Client: The target is a DUF3277 family protein from Clostridia, possibly a single domain of it.

Target sequence: MGTVKTYSSRQVMIAFGNHSVSGYADDSFVTIEAKGDGVMSKTGCDGEIARAIDPNDQYSIKVVVLQTSPTNKFLQDKYTLDKKTGNGTFPVLIKDLKGGTLFSCDEAWVTKPASRVYGKDTNNREWTIETGAGELKEG

Starting minibinder: SIEYFVKLEDDFTGRIEEDEDGDFWLALLQKNGQQIGNEVGPFDTFQEALDIAKEWRDLIRKYMIDR

Co-folded model of the target and the binder:
């Protein structure tokens, strides 16, 4: 199970390519989850301990925005372009203001159209994004 | 509440607002005054908010423009 990071919308800044993400619901989250298992250990039949490094540097990112967020159009358009042409990827930058977290990757893509998330006064949209090799730094 | 407008690189402006509790909040504005991204905070001081605004512009420049 990979590392899970969940952030308050008021304490994180996100760019998808040239698009700055906006319109988070107050309790909406950005979640950054590593897809690889990182550094593992195995015990051999003779009790010897071996270490293994999972080369998978992909991340999964979830963003929940209000139905009215301009981010919905940006991500839907990227998904459509990617499905048609394979050229709908975009770089990602995420900075956590308090925790010192900085996430970056050169290529990310929308995996499927947004799921609806119903709120009390507005509909929310959940977007799931996968990345190529990403880098998550802690300050 | 008291609002401060700080000119940033590339025609962006930082709007930094001090609320009734003495906390500071940052929004980034485009040349036309339109807010980009979310308002973020709280920050304990004006300088903390300003530093974040400058840092974000530097990061965007490094990772998105100068790639």

Consultant: The structures and binding effects discussed here are all computed, not measured.

Client: What do the binder replacements E39A and W56Y do together?

Consultant: They give a predicted gain and become the parent. Loop residue E39 gives up its salt bridge to target R10, and alanine only grazes target V21. In the helix, W56 lies against target M13, I14, A15, L93 and K95; the smaller tyrosine keeps M13 and hydrogen-bonds to the I14 backbone. Binder G37 also gains backbone bonds to target H19 and V21. Neither replacement can take the credit alone.

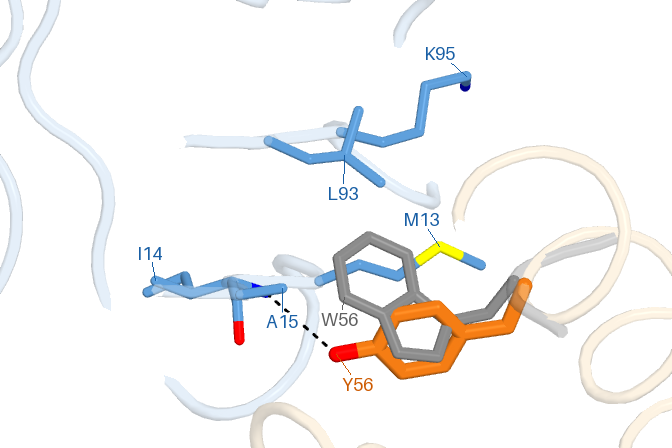
W56Y near target M13, I14, A15, L93 and K95, with the old side chain gray, the new one orange and target residues blue. Here and below, any dashes link polar atoms that lie close in one sampled model; the description keeps to bonds found in a majority of the models.

Client: What about I36V in the loop with M64F in the helix?

Consultant: The pair is predicted to weaken binding sharply, and no reliable complex emerges. In the parent, I36 rests on target N18, and M64 on target A15, G17 and P91 through L93. A rigid ring may fit that patch less well than flexible methionine, though shortening residue 36 could also be responsible.

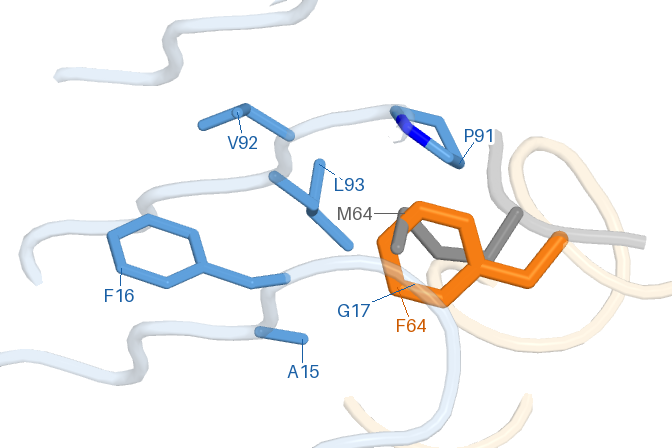
M64F near target A15, F16, G17, P91, V92 and L93.

Client: And Y56F on its own?

Consultant: That brings a large predicted loss, with the binder's placement left uncertain. Phenylalanine could still cover target M13, but it lacks the hydroxyl that bonds to the target's I14 backbone. I infer that this position benefits from a ring with a hydrogen-bond donor, which the original tryptophan also has.

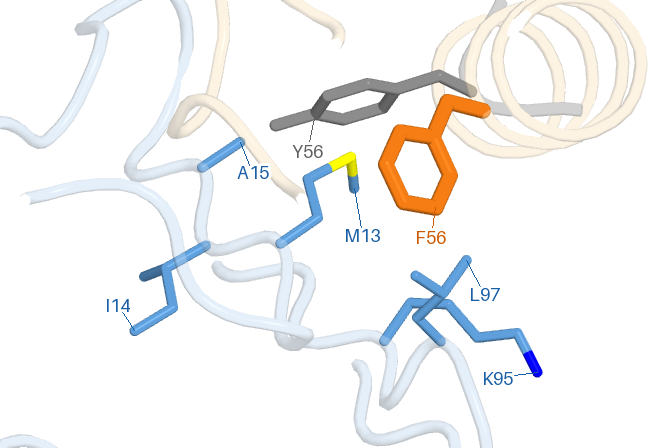
Y56F near target M13, I14, A15, K95 and L97.

Client: How does Q30T with Y63L fare?

Consultant: Predicted binding falls steeply, and there is no dependable binding geometry. Loop residue Q30 only brushes target N18, whereas helical Y63 spreads across target L93, L102 and S104. Leucine may be too small to cover that strand surface, but its effect is not separated from Q30T.

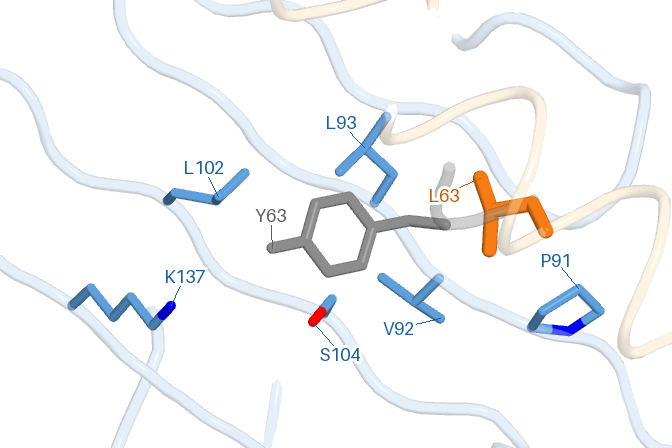
Y63L near target P91, V92, L93, L102, S104 and K137.

Client: What happens with F43W, in the loop before the helix?

Consultant: It is predicted to strengthen binding, and it joins the parent. Phenylalanine touches target L97; tryptophan keeps that contact and reaches target Q11, so the broader ring plausibly fills spare room. Other contacts rearrange too: binder L59 picks up target M13, while binder E55 moves from M13 to L97.

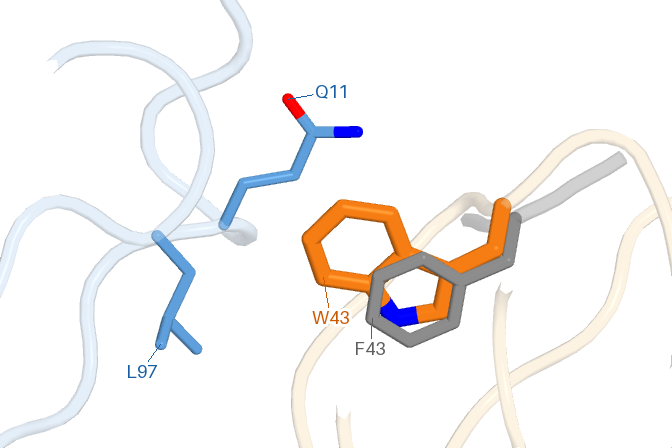
F43W near target Q11 and L97.

Client: What does I52R do in the helix?

Consultant: It causes a large predicted loss, without a trustworthy docked structure. I52 sits against target L97, a hydrophobic pairing. Arginine would put a long, charged side chain there, close to the target's positive K98, which probably suits neither neighbor.

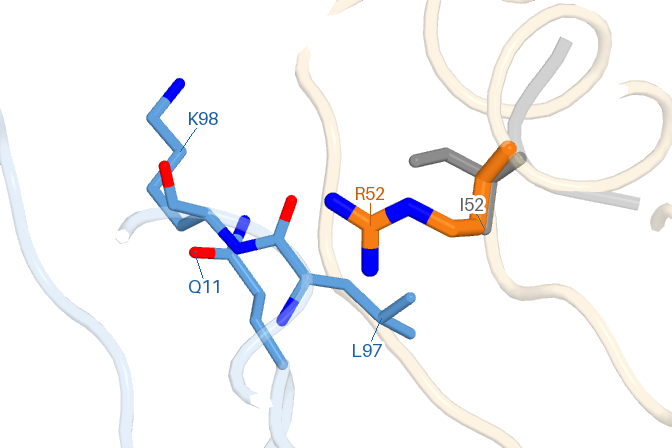
I52R laid onto the parent's pose, near target Q11, L97 and K98.

Client: And Q35Y in the loop?

Consultant: Predicted binding is essentially unchanged, so the parent keeps glutamine. Q35 hydrogen-bonds through its backbone to target S20, while tyrosine only skims target N18 and S20. The ring seems tolerated but finds little to grip.

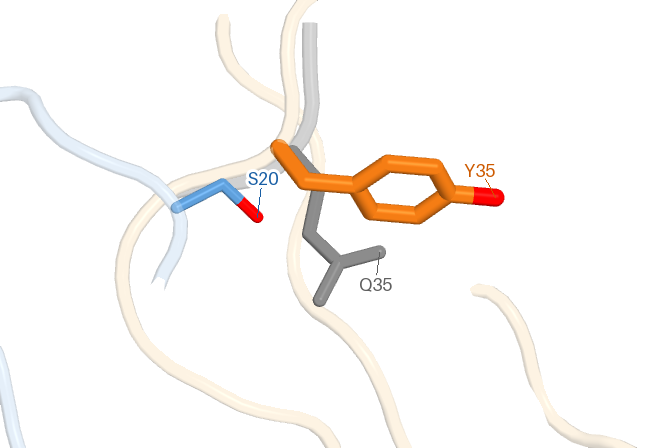
Q35Y near target S20.

Client: How about P42T, further along that loop?

Consultant: Binding is predicted to weaken greatly, and the complex becomes uncertain. P42 makes a backbone hydrogen bond to target Q11. Threonine has the same backbone carbonyl, so the likelier explanation is that proline's ring holds the loop in a useful shape.

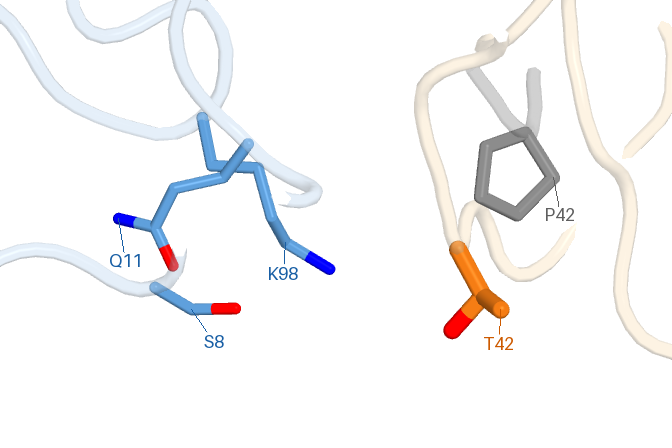
P42T near target S8, Q11 and K98.

Client: What comes of G41D with I60L?

Consultant: A large predicted loss comes of it. Yet loop residue 41 keeps its backbone bond to target R10, helix residue 60 still touches target M13, and binder P42 adds contact with target Q11. The contacts do not explain this result.

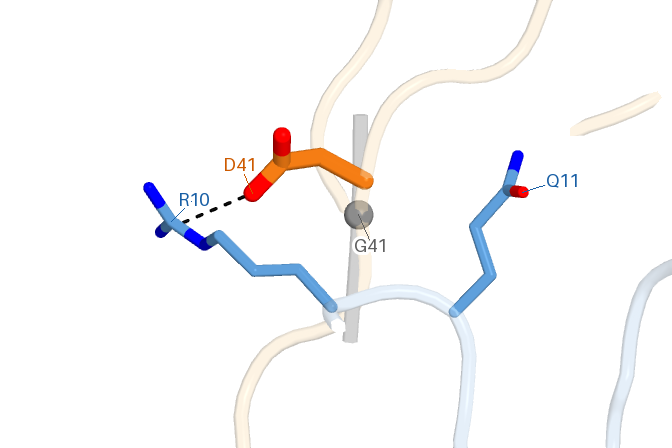
G41D near target R10 and Q11.

Client: And I60V with Y63M, both in the helix?

Consultant: They are predicted to weaken binding substantially, and the binder shifts. The shorter valine hardly reaches target M13. Residue 63 leaves target L93, L102 and S104 for A15, G17 and N18, and binder N38 loses its bond to the target's V12 backbone. A new salt bridge from binder E48 to target K98 appears not to compensate. Either replacement could be loosening the helix's seating.

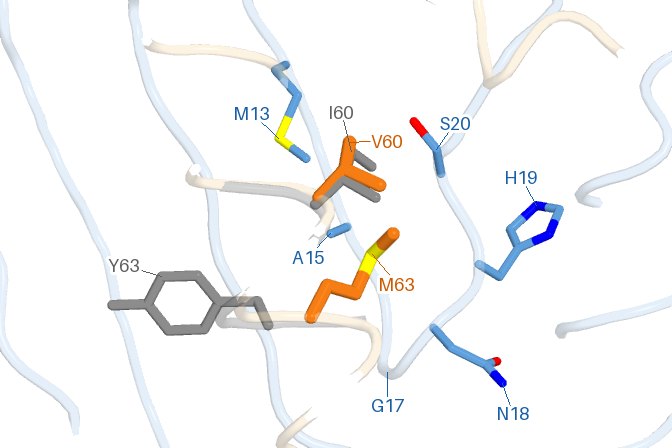
Y63M and I60V, with the old binder laid onto the new pose, near target M13, A15, G17, N18, H19 and S20.

Client: What does I36W do in the loop?

Consultant: It yields a predicted gain and is carried into the parent. Like isoleucine, tryptophan rests on target N18. Around it, binder Q30 now bonds to the target's N18 backbone, and binder Q35 and G37 to the V21 backbone, although G37 lets go of target S20 and binder N38 of target M13. The large ring may settle the loop where its hydrogen bonds line up better.

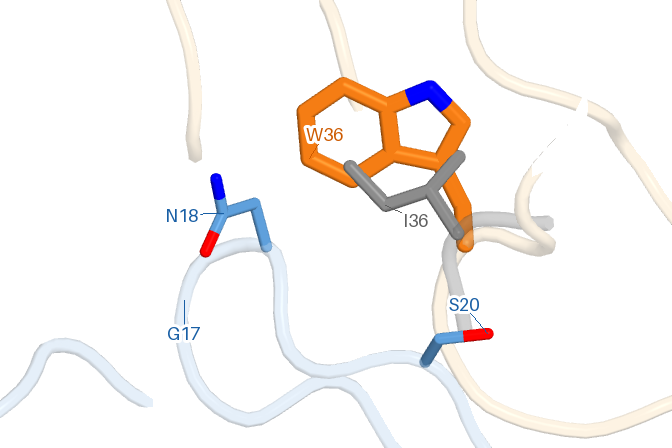
I36W near target G17, N18 and S20.

Client: What about L26A, in the binder's third strand?

Consultant: The prediction is about level, and the parent stays. Neither leucine nor alanine has a lasting contact with the target. Binder Q35 loses its bond to target V21, and binder M64 its contact with target V92, apparently at little cost.

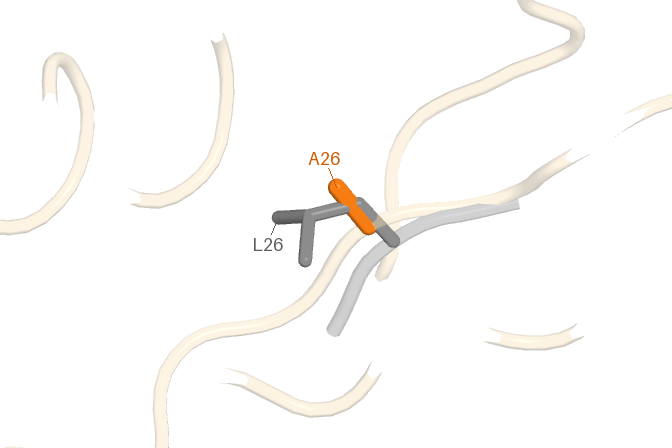
L26A, with no target residue close enough to show.

Client: And R61Y in the helix?

Consultant: That design shows a large predicted loss and a shifted pose. Neither residue steadily touches the target, so the effect is presumably indirect, perhaps through the binder's own structure. Binder W36 gains contact with target M13 and S20, but binder Q30 and Q35 lose their hydrogen bonds to target N18, S20 and V21.

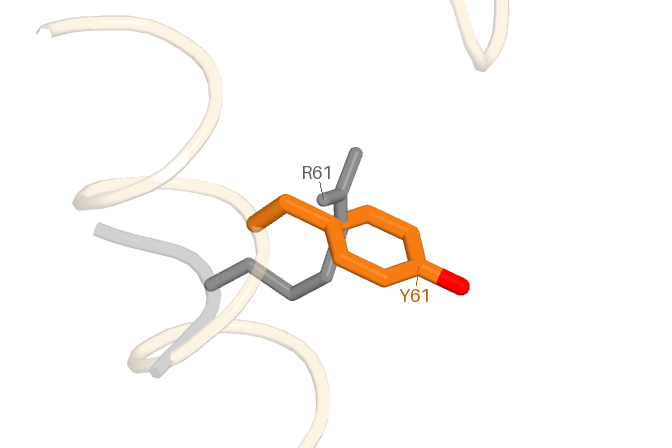
R61Y, with no target residue close enough to show.

Client: How does the helix take E55D with I60R?

Consultant: Predicted binding drops heavily, with no credible pose. E55 forms a salt bridge with target K95 and leans on L97; aspartate keeps the charge but may fall short. Arginine brings charge to where I60 meets the hydrophobic target M13. Either could account for the loss.

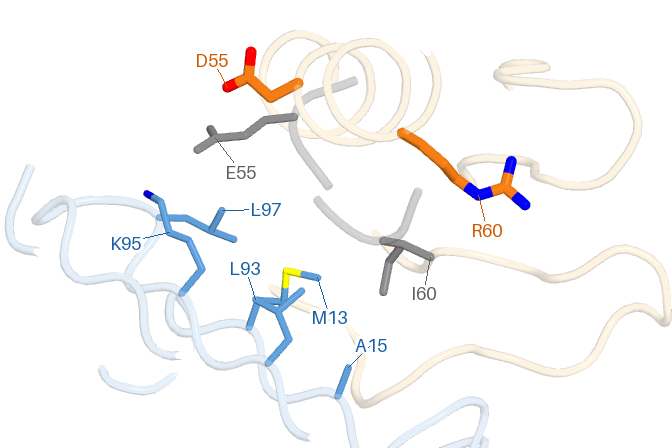
E55D and I60R laid onto the parent's pose, near target M13, A15, L93, K95 and L97.

Client: What about V40T with L59N?

Consultant: Together they are predicted to weaken binding severely, leaving the docking unresolved. Loop residue V40 touches target M13 and L97, and helical L59 touches target M13 and K95. Both replacements put polar groups into this largely greasy contact, where they may shed water without finding hydrogen-bond partners.

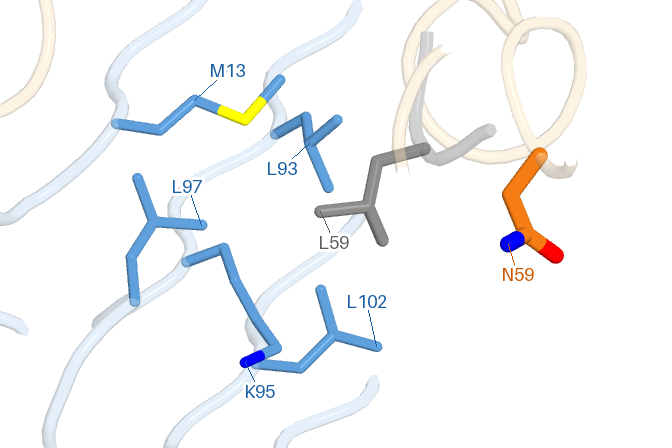
L59N laid onto the parent's pose, near target M13, L93, K95, L97 and L102.

Client: And V40W alone?

Consultant: The result is a large predicted loss, again without a reliable complex. Tryptophan is hydrophobic, but probably too bulky for the space valine occupies against target M13 and L97.

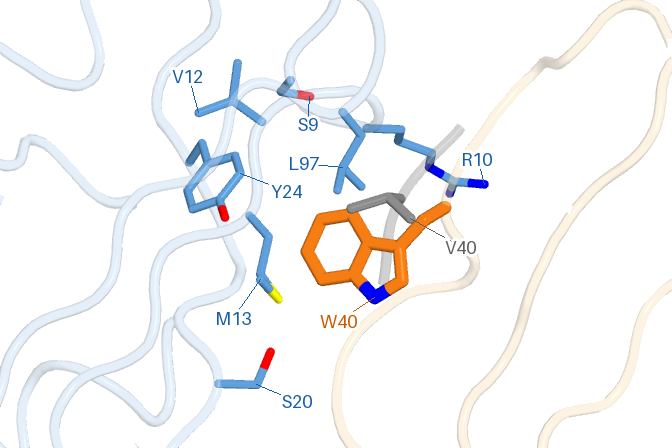
V40W near target S9, R10, V12, M13, S20, Y24 and L97.

Client: What do G14A in the second strand and K54E in the helix do?

Consultant: They are predicted to weaken binding markedly. Neither binder position keeps up contact with the target, before or after, and only binder Q35's bond to target V21 disappears. Since that bond also goes with L26A, the contacts leave this loss unexplained.

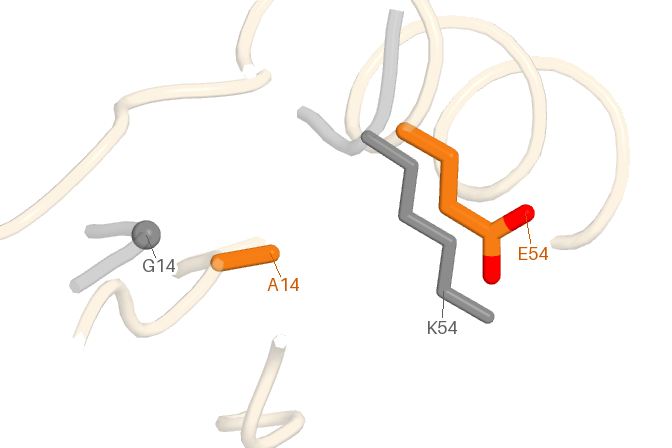
G14A and K54E, with no target residue close enough to show.

Client: And K54E with R61Y?

Consultant: This pair produces a large predicted loss and no settled pose. Both positions lack steady target contacts in the parent, and the pair makes the helix more negative. R61Y is already unfavorable alone, so the effect of K54E remains unknown.

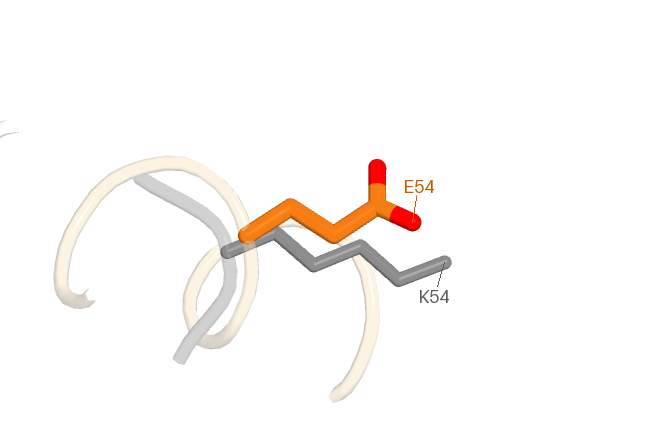
K54E, with no target residue close enough to show.

Client: Which design is best overall?

Consultant: The one carrying I36W, E39A, F43W and W56Y. It shows a large predicted gain over the start, and its modelled interface is confident.

Its sequence is: SIEYFVKLEDDFTGRIEEDEDGDFWLALLQKNGQQWGNAVGPWDTFQEALDIAKEYRDLIRKYMIDR

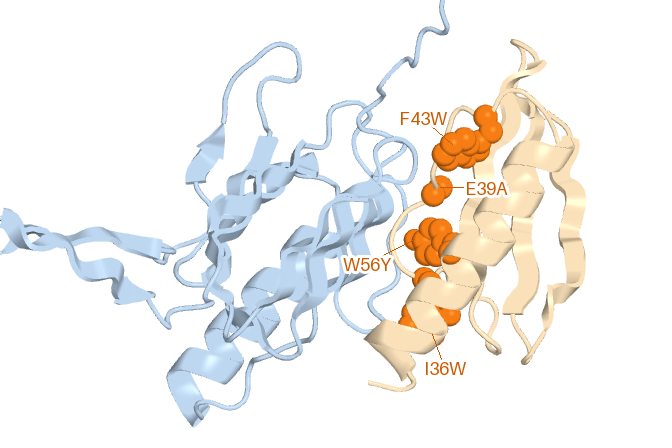
The final complex, with the target pale blue, the binder pale orange and side chains that differ from the start as orange spheres.

Client: What does this target want from a binder?

Consultant: The predictions favor hydrophobic cover over target M13, L93 and L97, bordered by backbone hydrogen bonds. Binder V40, Y56, L59 and I60 surround M13, W43 and I52 meet L97, and Y63 and M64 cover L93, while E55 pairs with target K95. Tyrosine is preferred to phenylalanine at 56, although its bond to target I14 is not evident in the final model.

In the binder's loop, the predictions favor tryptophan at 36 and 43, a compact side chain at 40 and proline at 42. Binder Q35, G37, N38 and G41 supply bonds to the target's backbone along R10 to V21.

They disfavor bulk at binder position 40, arginine at 52 and tyrosine at 61, even though 61 lies off the interface. Polar residues at 59 or 60 and smaller ones at 63 also look risky, but that evidence comes only from paired replacements.